# Side-chain substitutions in a nanobody designed against an I36 peptidase inhibitor

The target was a *Lentzea* protein of peptidase inhibitor family I36, possibly a single domain of it.

Target sequence: MLASRAAALVAGAVMAGSLYAAAPAVAGPVSPAAWSDCPANRFCMWTGVSGTARIIILRVGDADLGVPGPRPEVRSAYNRTAAPWCLYGRTNYMDLIAVVDPGGRENLPPDARVASVRPCP

Starting nanobody: QVQLQESGGGLVQPGGSLRLSCAASGDVSGIILAGWYRQSPGKQRELVATISSRGIPEHVYSVKGRFTISRENAKNAWYLQMNSLKPEDTGVYYCHAVFTSGRKSWGQGTQVTVSS

Numbering runs sequentially along each chain, without an antibody scheme. All structures and outcomes here were computed, with scores taken at the predicted interface, and none were measured.

The nanobody began across the target's strands and neighbouring loops. Its CDR1 lay against target Pro84 and Cys120, and its framework Leu47 against target Leu96, Ala98 and Val99. CDR2 reached the target's Tyr88, Arg118 and Pro121, while CDR3 met its Asp101 and Pro102. Each trial was compared with the baseline, the best design up to that point.

## 1. Positions 32, 50 and 59

The first trial changed isoleucine 32 to threonine in CDR1, and threonine 50 to alanine and histidine 59 to phenylalanine in CDR2. Ile32 had rested on target Pro84, Thr50 had grazed target Leu96 and Val99, and His59 had grazed the same leucine. The variant scored far below the baseline, with no reliable pose. Lost nonpolar surface at 32 may have contributed, but no substitution was isolated.

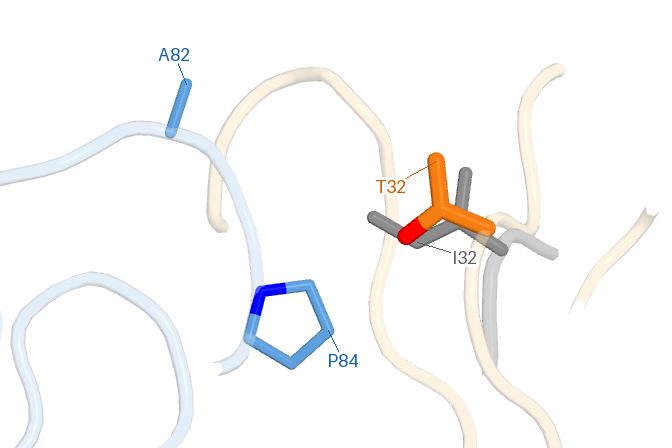
Isoleucine 32 to threonine, with the old side chain gray, the new one orange, and target Ala82 and Pro84 blue. Each close-up shows one of several predicted models, with close polar atoms joined by dashes; the discussion ignores those that don't recur across predictions.

## 2. Position 50

Threonine 50 to leucine enlarged a side chain that only brushed target Leu96 and Val99. The score fell below the baseline. Leucine did pack against both residues, so the contacts did not explain the decline.

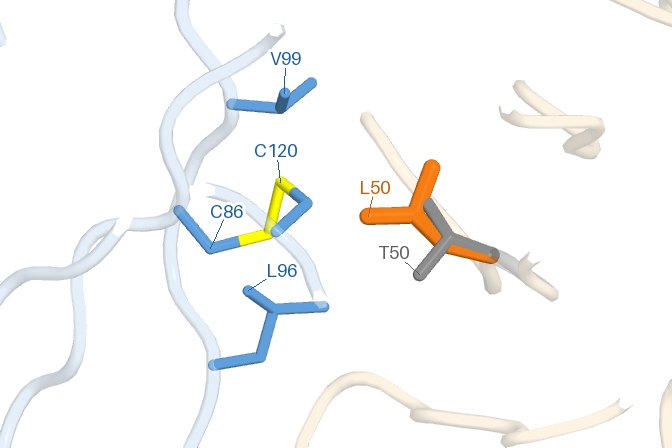
Threonine 50 to leucine near target Leu96 and Val99.

## 3. Positions 33, 54 and 56

This trial combined leucine 33 to methionine in CDR1 with arginine 54 to isoleucine and isoleucine 56 to valine in CDR2. Leu33 had touched target Pro84 and Cys120. Arg54 had hydrogen-bonded to the backbone of target Pro121, and Ile56 had packed against that proline.

The combination scored below the baseline. Met33 kept the leucine's partners and added target Val99, but neither CDR2 replacement held a steady contact. Releasing Pro121 may have outweighed the gain.

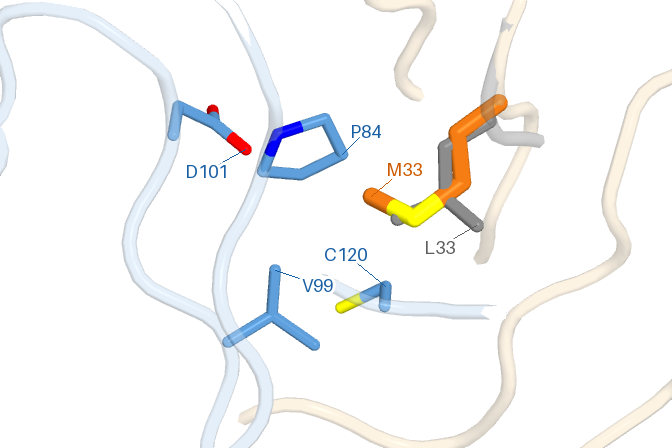
Leucine 33 to methionine beside target Pro84, Val99 and Cys120.

## 4. Position 96

In CDR3, histidine 96 to leucine replaced a hydrogen-bond partner of target Asp101. This alone put the design far below the baseline, and its placement became uncertain. Leucine cannot donate a side-chain hydrogen bond, so the carboxylate probably lost an important partner.

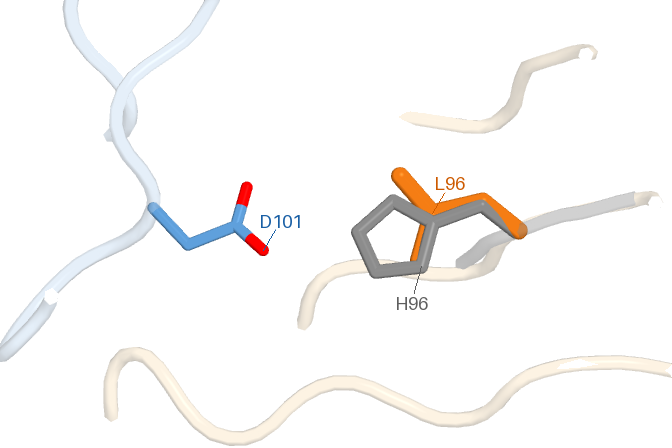
Histidine 96 to leucine, overlaid on the earlier pose beside target Asp101.

## 5. Position 58

Glutamate 58 to serine shortened a CDR2 residue that hydrogen-bonded to target Tyr88, packed against it and Pro121, and formed a salt bridge with target Arg118. The result scored far below the baseline, without a dependable pose. Serine presumably lacked the reach and charge to maintain those interactions.

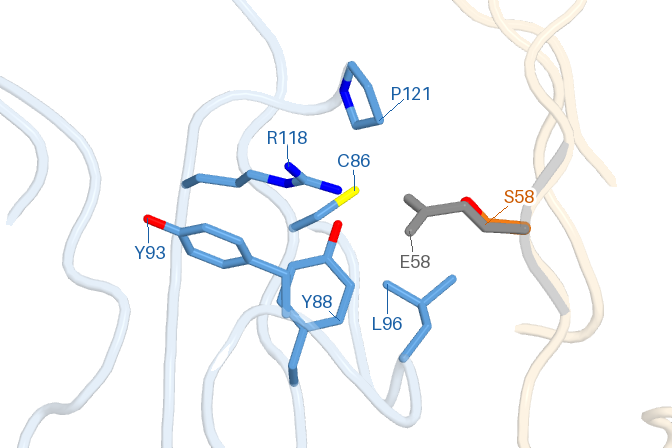
Glutamate 58 to serine near target Tyr88, Arg118 and Pro121.

## 6. Position 104

Lysine 104 of CDR3, which lay against target Asp101 and formed a salt bridge with it, was changed to isoleucine. The variant scored above the baseline and replaced it.

Ile104 still packed on Asp101, although the salt bridge was gone and nanobody Val98 no longer touched that aspartate. The contacts did not explain the gain. Possibly the ion pair had been worth little, since charged groups give up favourable hydration when they pair.

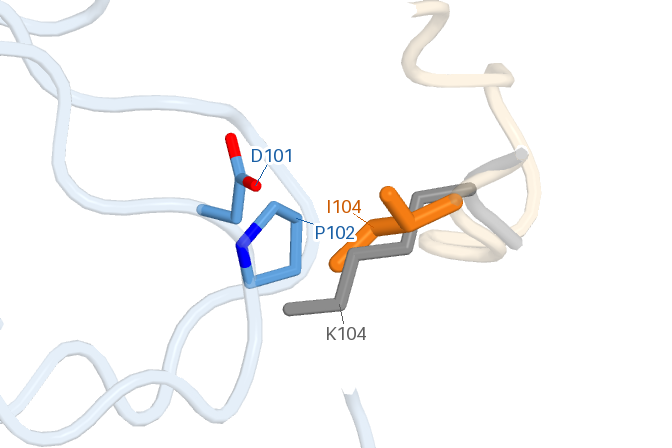
Lysine 104 to isoleucine beside target Asp101 and Pro102.

## 7. Positions 58 and 102

Glutamate 58 to methionine was paired with glycine 102 to valine in CDR3. In this baseline, Glu58 hydrogen-bonded to target Tyr88 and packed on it and Leu96, while Gly102 skimmed target Ala82 and Pro102.

The pair scored below the baseline, and the nanobody adopted a different pose. Met58 now met target Pro84, Val99 and Cys120, and Val102 met target Ile97, Pro109, Asp111 and Ala112. Losing the Tyr88 hydrogen bond may have allowed the shift, though the valine could also have driven it.

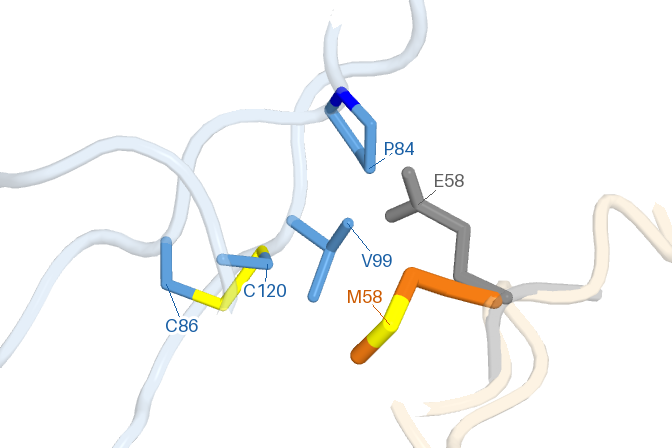
Glutamate 58 to methionine with target Pro84, Val99 and Cys120.

## 8. Positions 32 and 50

Two aromatic rings entered together, through isoleucine 32 to tyrosine and threonine 50 to phenylalanine. Ile32 had contacted target Pro84, and Thr50 had made glancing contact with target Leu96 and Val99. Scoring above the baseline, this design was carried forward.

Tyr32 packed on target Ala83 and Pro84 and hydrogen-bonded to the backbone of target Cys120. Phe50 covered target Cys86, Leu96, Val99 and Cys120. Elsewhere, nanobody Val60 gained contact with target Leu96, while Ile56 slipped from target Pro121. Both rings plausibly suited this largely nonpolar surface, but their contributions could not be separated.

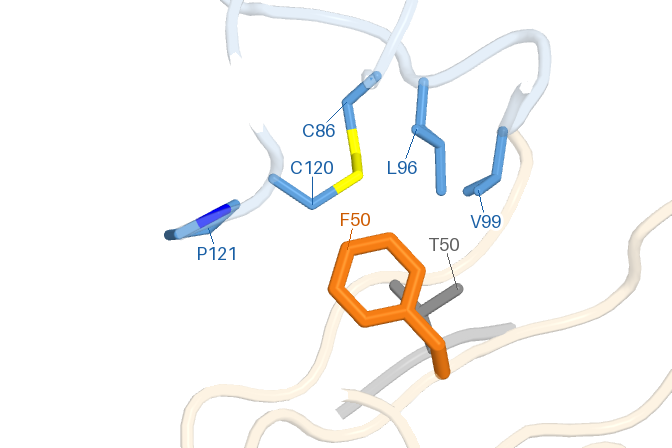
Threonine 50 to phenylalanine among target Cys86, Leu96, Val99 and Cys120.

## 9. Positions 32, 50 and 52

The substitutions were tyrosine 32 to tryptophan, phenylalanine 50 to glutamate and, also in CDR2, serine 52 to glycine. Tyr32 and Phe50 held the contacts just described, and Ser52 lightly touched target Pro121. The score dropped far below the baseline, and no convincing pose emerged. A carboxylate facing nonpolar residues was one likely cause, and losing the tyrosine hydroxyl was another.

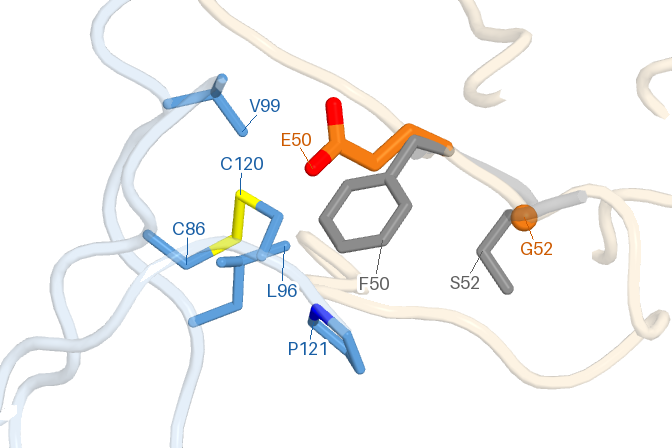
Phenylalanine 50 to glutamate and serine 52 to glycine, overlaid near target Leu96, Val99 and Pro121.

## 10. Positions 50 and 102

Phenylalanine 50 to aspartate accompanied glycine 102 to alanine. The ring had covered the target patch around Leu96 and Val99, and the glycine had brushed target Ala82 and Pro102. This variant scored far below the baseline and could not be placed confidently. Together with trial 9, it suggested that burying an acid at 50 was costly, although neither trial tested that alone.

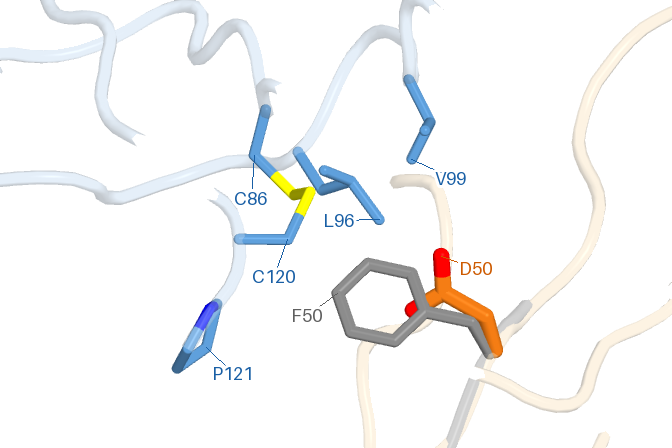
Phenylalanine 50 to aspartate, overlaid near target Cys86, Leu96, Val99 and Cys120.

## 11. Position 50

Phenylalanine 50 to leucine exchanged the ring touching target Cys86, Leu96, Val99 and Cys120 for an aliphatic chain. It scored below the baseline. Leu50 retained only target Leu96, which nanobody Val60 stopped touching. Leucine had now trailed both threonine and phenylalanine, suggesting that shape mattered as well as hydrophobicity.

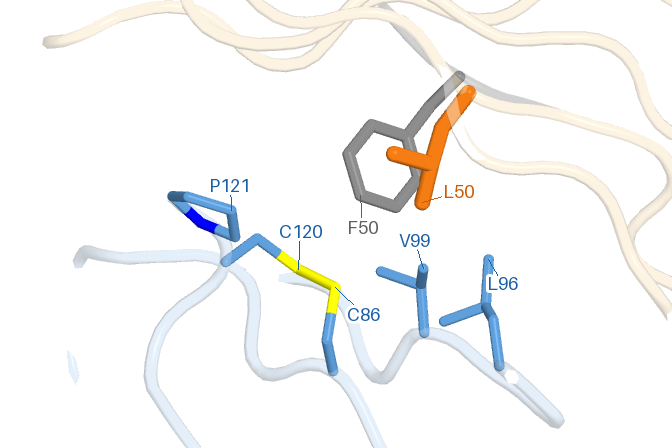
Phenylalanine 50 to leucine near target Cys86, Leu96, Val99 and Cys120.

## 12. Positions 58, 59 and 104

This trial changed glutamate 58 to lysine, histidine 59 to glutamate and isoleucine 104 to aspartate. Glu58 had engaged target Tyr88 and Arg118, His59 had grazed target Leu96, and Ile104 had rested on target Asp101.

The design landed far below the baseline, with no trustworthy pose. Repulsion was a reasonable explanation, since the old pose would have put Lys58 near the target's arginine and Asp104 near its aspartate.

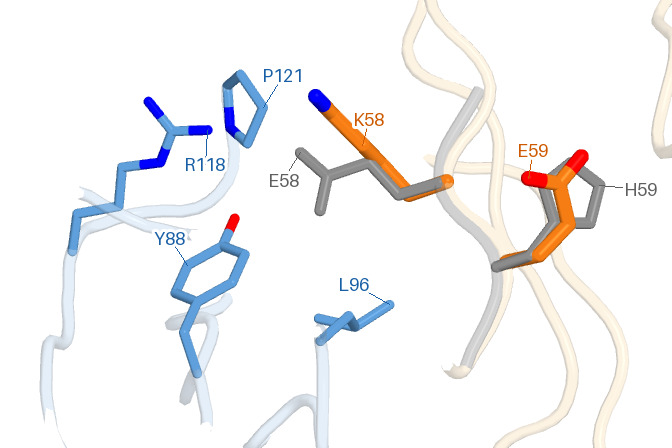
Glutamate 58 to lysine and histidine 59 to glutamate, overlaid near target Tyr88, Leu96 and Arg118.

## 13. Positions 50, 54 and 56

Within CDR2, the substitutions were phenylalanine 50 to isoleucine, arginine 54 to glutamate and isoleucine 56 to leucine. Phe50 had spanned target Cys86, Leu96, Val99 and Cys120. By now Arg54 had no steady partner, and Ile56 only skimmed target Pro121. The variant scored above the baseline and took its place.

Ile50 packed on target Leu96 and Val99, Leu56 restored packing on target Pro121, and Glu54 made no lasting contact. Nanobody Val60 lost its contact with target Leu96. Recovering the proline may have compensated for the smaller residue at 50, but no single substitution could be credited.

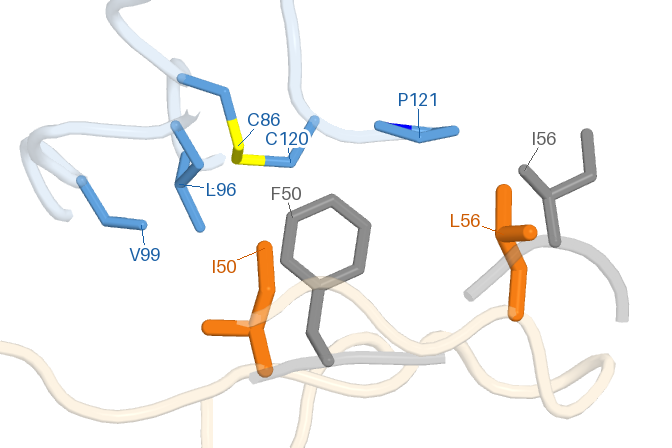
Phenylalanine 50 to isoleucine and isoleucine 56 to leucine beside target Leu96, Val99 and Pro121.

## 14. Positions 32 and 33

Tyrosine 32 to asparagine and leucine 33 to lysine altered the CDR1 pair that contacted target Ala83, Pro84 and Cys120. The score was far below the baseline, and the pose was unresolved. A short amide and a charged chain probably covered this nonpolar surface poorly.

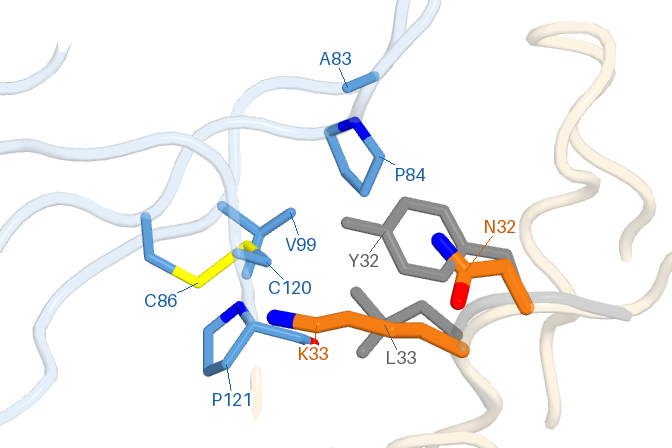
Tyrosine 32 to asparagine and leucine 33 to lysine, overlaid near target Ala83, Pro84 and Cys120.

## 15. Positions 50 and 102

Isoleucine 50 to valine came with glycine 102 to asparagine. Ile50 had packed on target Leu96 and Val99, while Gly102 had scarcely reached target Ala82 and Pro102. Together they scored below the baseline. Asn102 made fuller contact with the glycine's neighbours, but Val50 only grazed its partners. Either the shorter reach at 50 or the loss of glycine's flexibility could have been responsible.

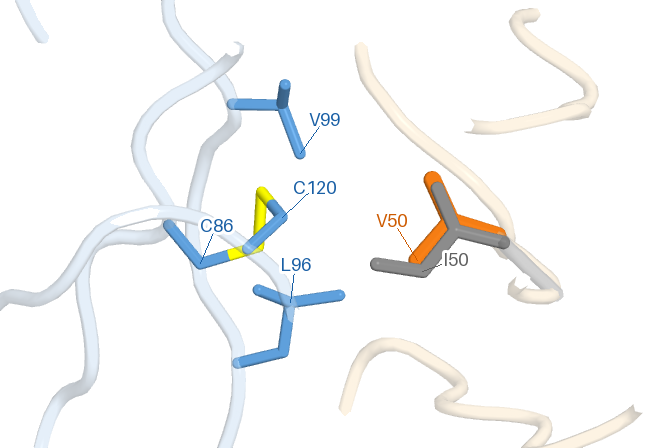
Isoleucine 50 to valine near target Leu96 and Val99.

## 16. Positions 98 and 104

In CDR3, valine 98 to tyrosine was combined with isoleucine 104 to serine. Val98 had packed on target Pro84 and Pro102, and Ile104 on target Asp101. The variant scored far below the baseline.

Tyr98 kept both prolines and added a hydrogen bond to the backbone of target Ala82. However, Ser104 hardly reached target Asp101, and nanobody Tyr32 lost target Ala83. Crowding by the new ring or lost packing at 104 may have outweighed the added bond.

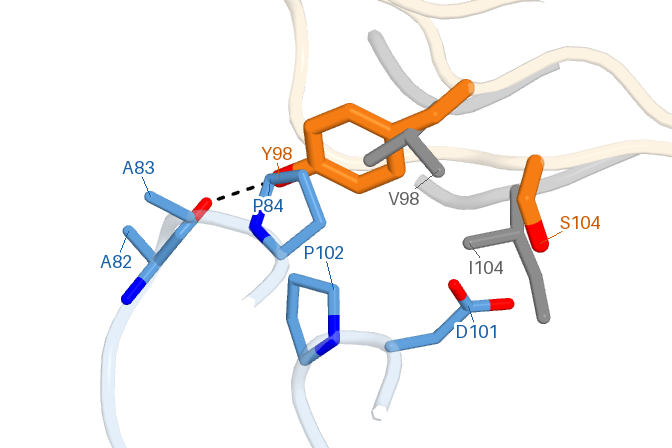
Valine 98 to tyrosine and isoleucine 104 to serine near target Ala82, Pro84, Asp101 and Pro102.

## What the predictions favoured for this target

The best design came from trial 13. It scored far above the start and had a confidently predicted interface, carrying Tyr32, Ile50, Glu54, Leu56 and Ile104 as its substitutions.

Final nanobody: QVQLQESGGGLVQPGGSLRLSCAASGDVSGIYLAGWYRQSPGKQRELVAIISSEGLPEHVYSVKGRFTISRENAKNAWYLQMNSLKPEDTGVYYCHAVFTSGRISWGQGTQVTVSS

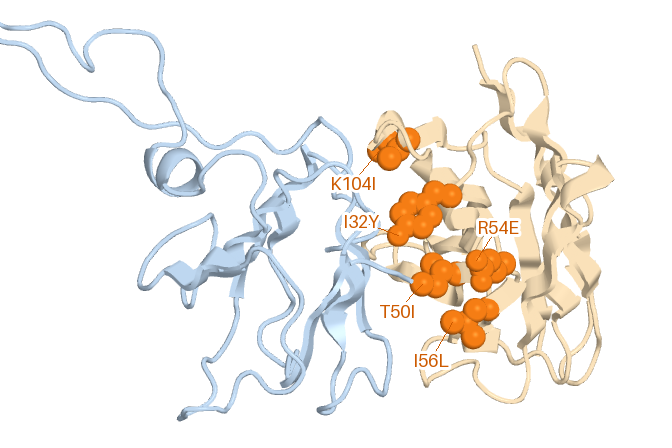
The final complex, with the target pale blue, the nanobody pale orange and side chains differing from the start as orange spheres.

The predictions favoured nonpolar coverage supported by specific hydrogen bonds. Nanobody Tyr32 and Leu33 covered target Pro84 and Cys120, with the tyrosine also bonding to the cysteine's backbone. Nanobody Leu47, never varied, joined Ile50 on target Leu96 and Val99. The binder's Leu56 met target Pro121, its Val98 met target Pro84 and Pro102, and its Ile104 lay on target Asp101.

The clearest single-substitution evidence supported keeping nanobody His96, a hydrogen-bond donor to target Asp101, and Glu58, an acceptor for target Tyr88. It also favoured isoleucine over lysine at 104. Position 50 appeared sensitive to shape: phenylalanine and isoleucine featured in improved designs, whereas leucine lowered the score in both settings tried.

Combined substitutions argued more tentatively against acids at 50, small polar residues at 32 or 104, lysine at 33, and like charges facing target Arg118 or Asp101. Added contacts alone did not ensure a better predicted interface.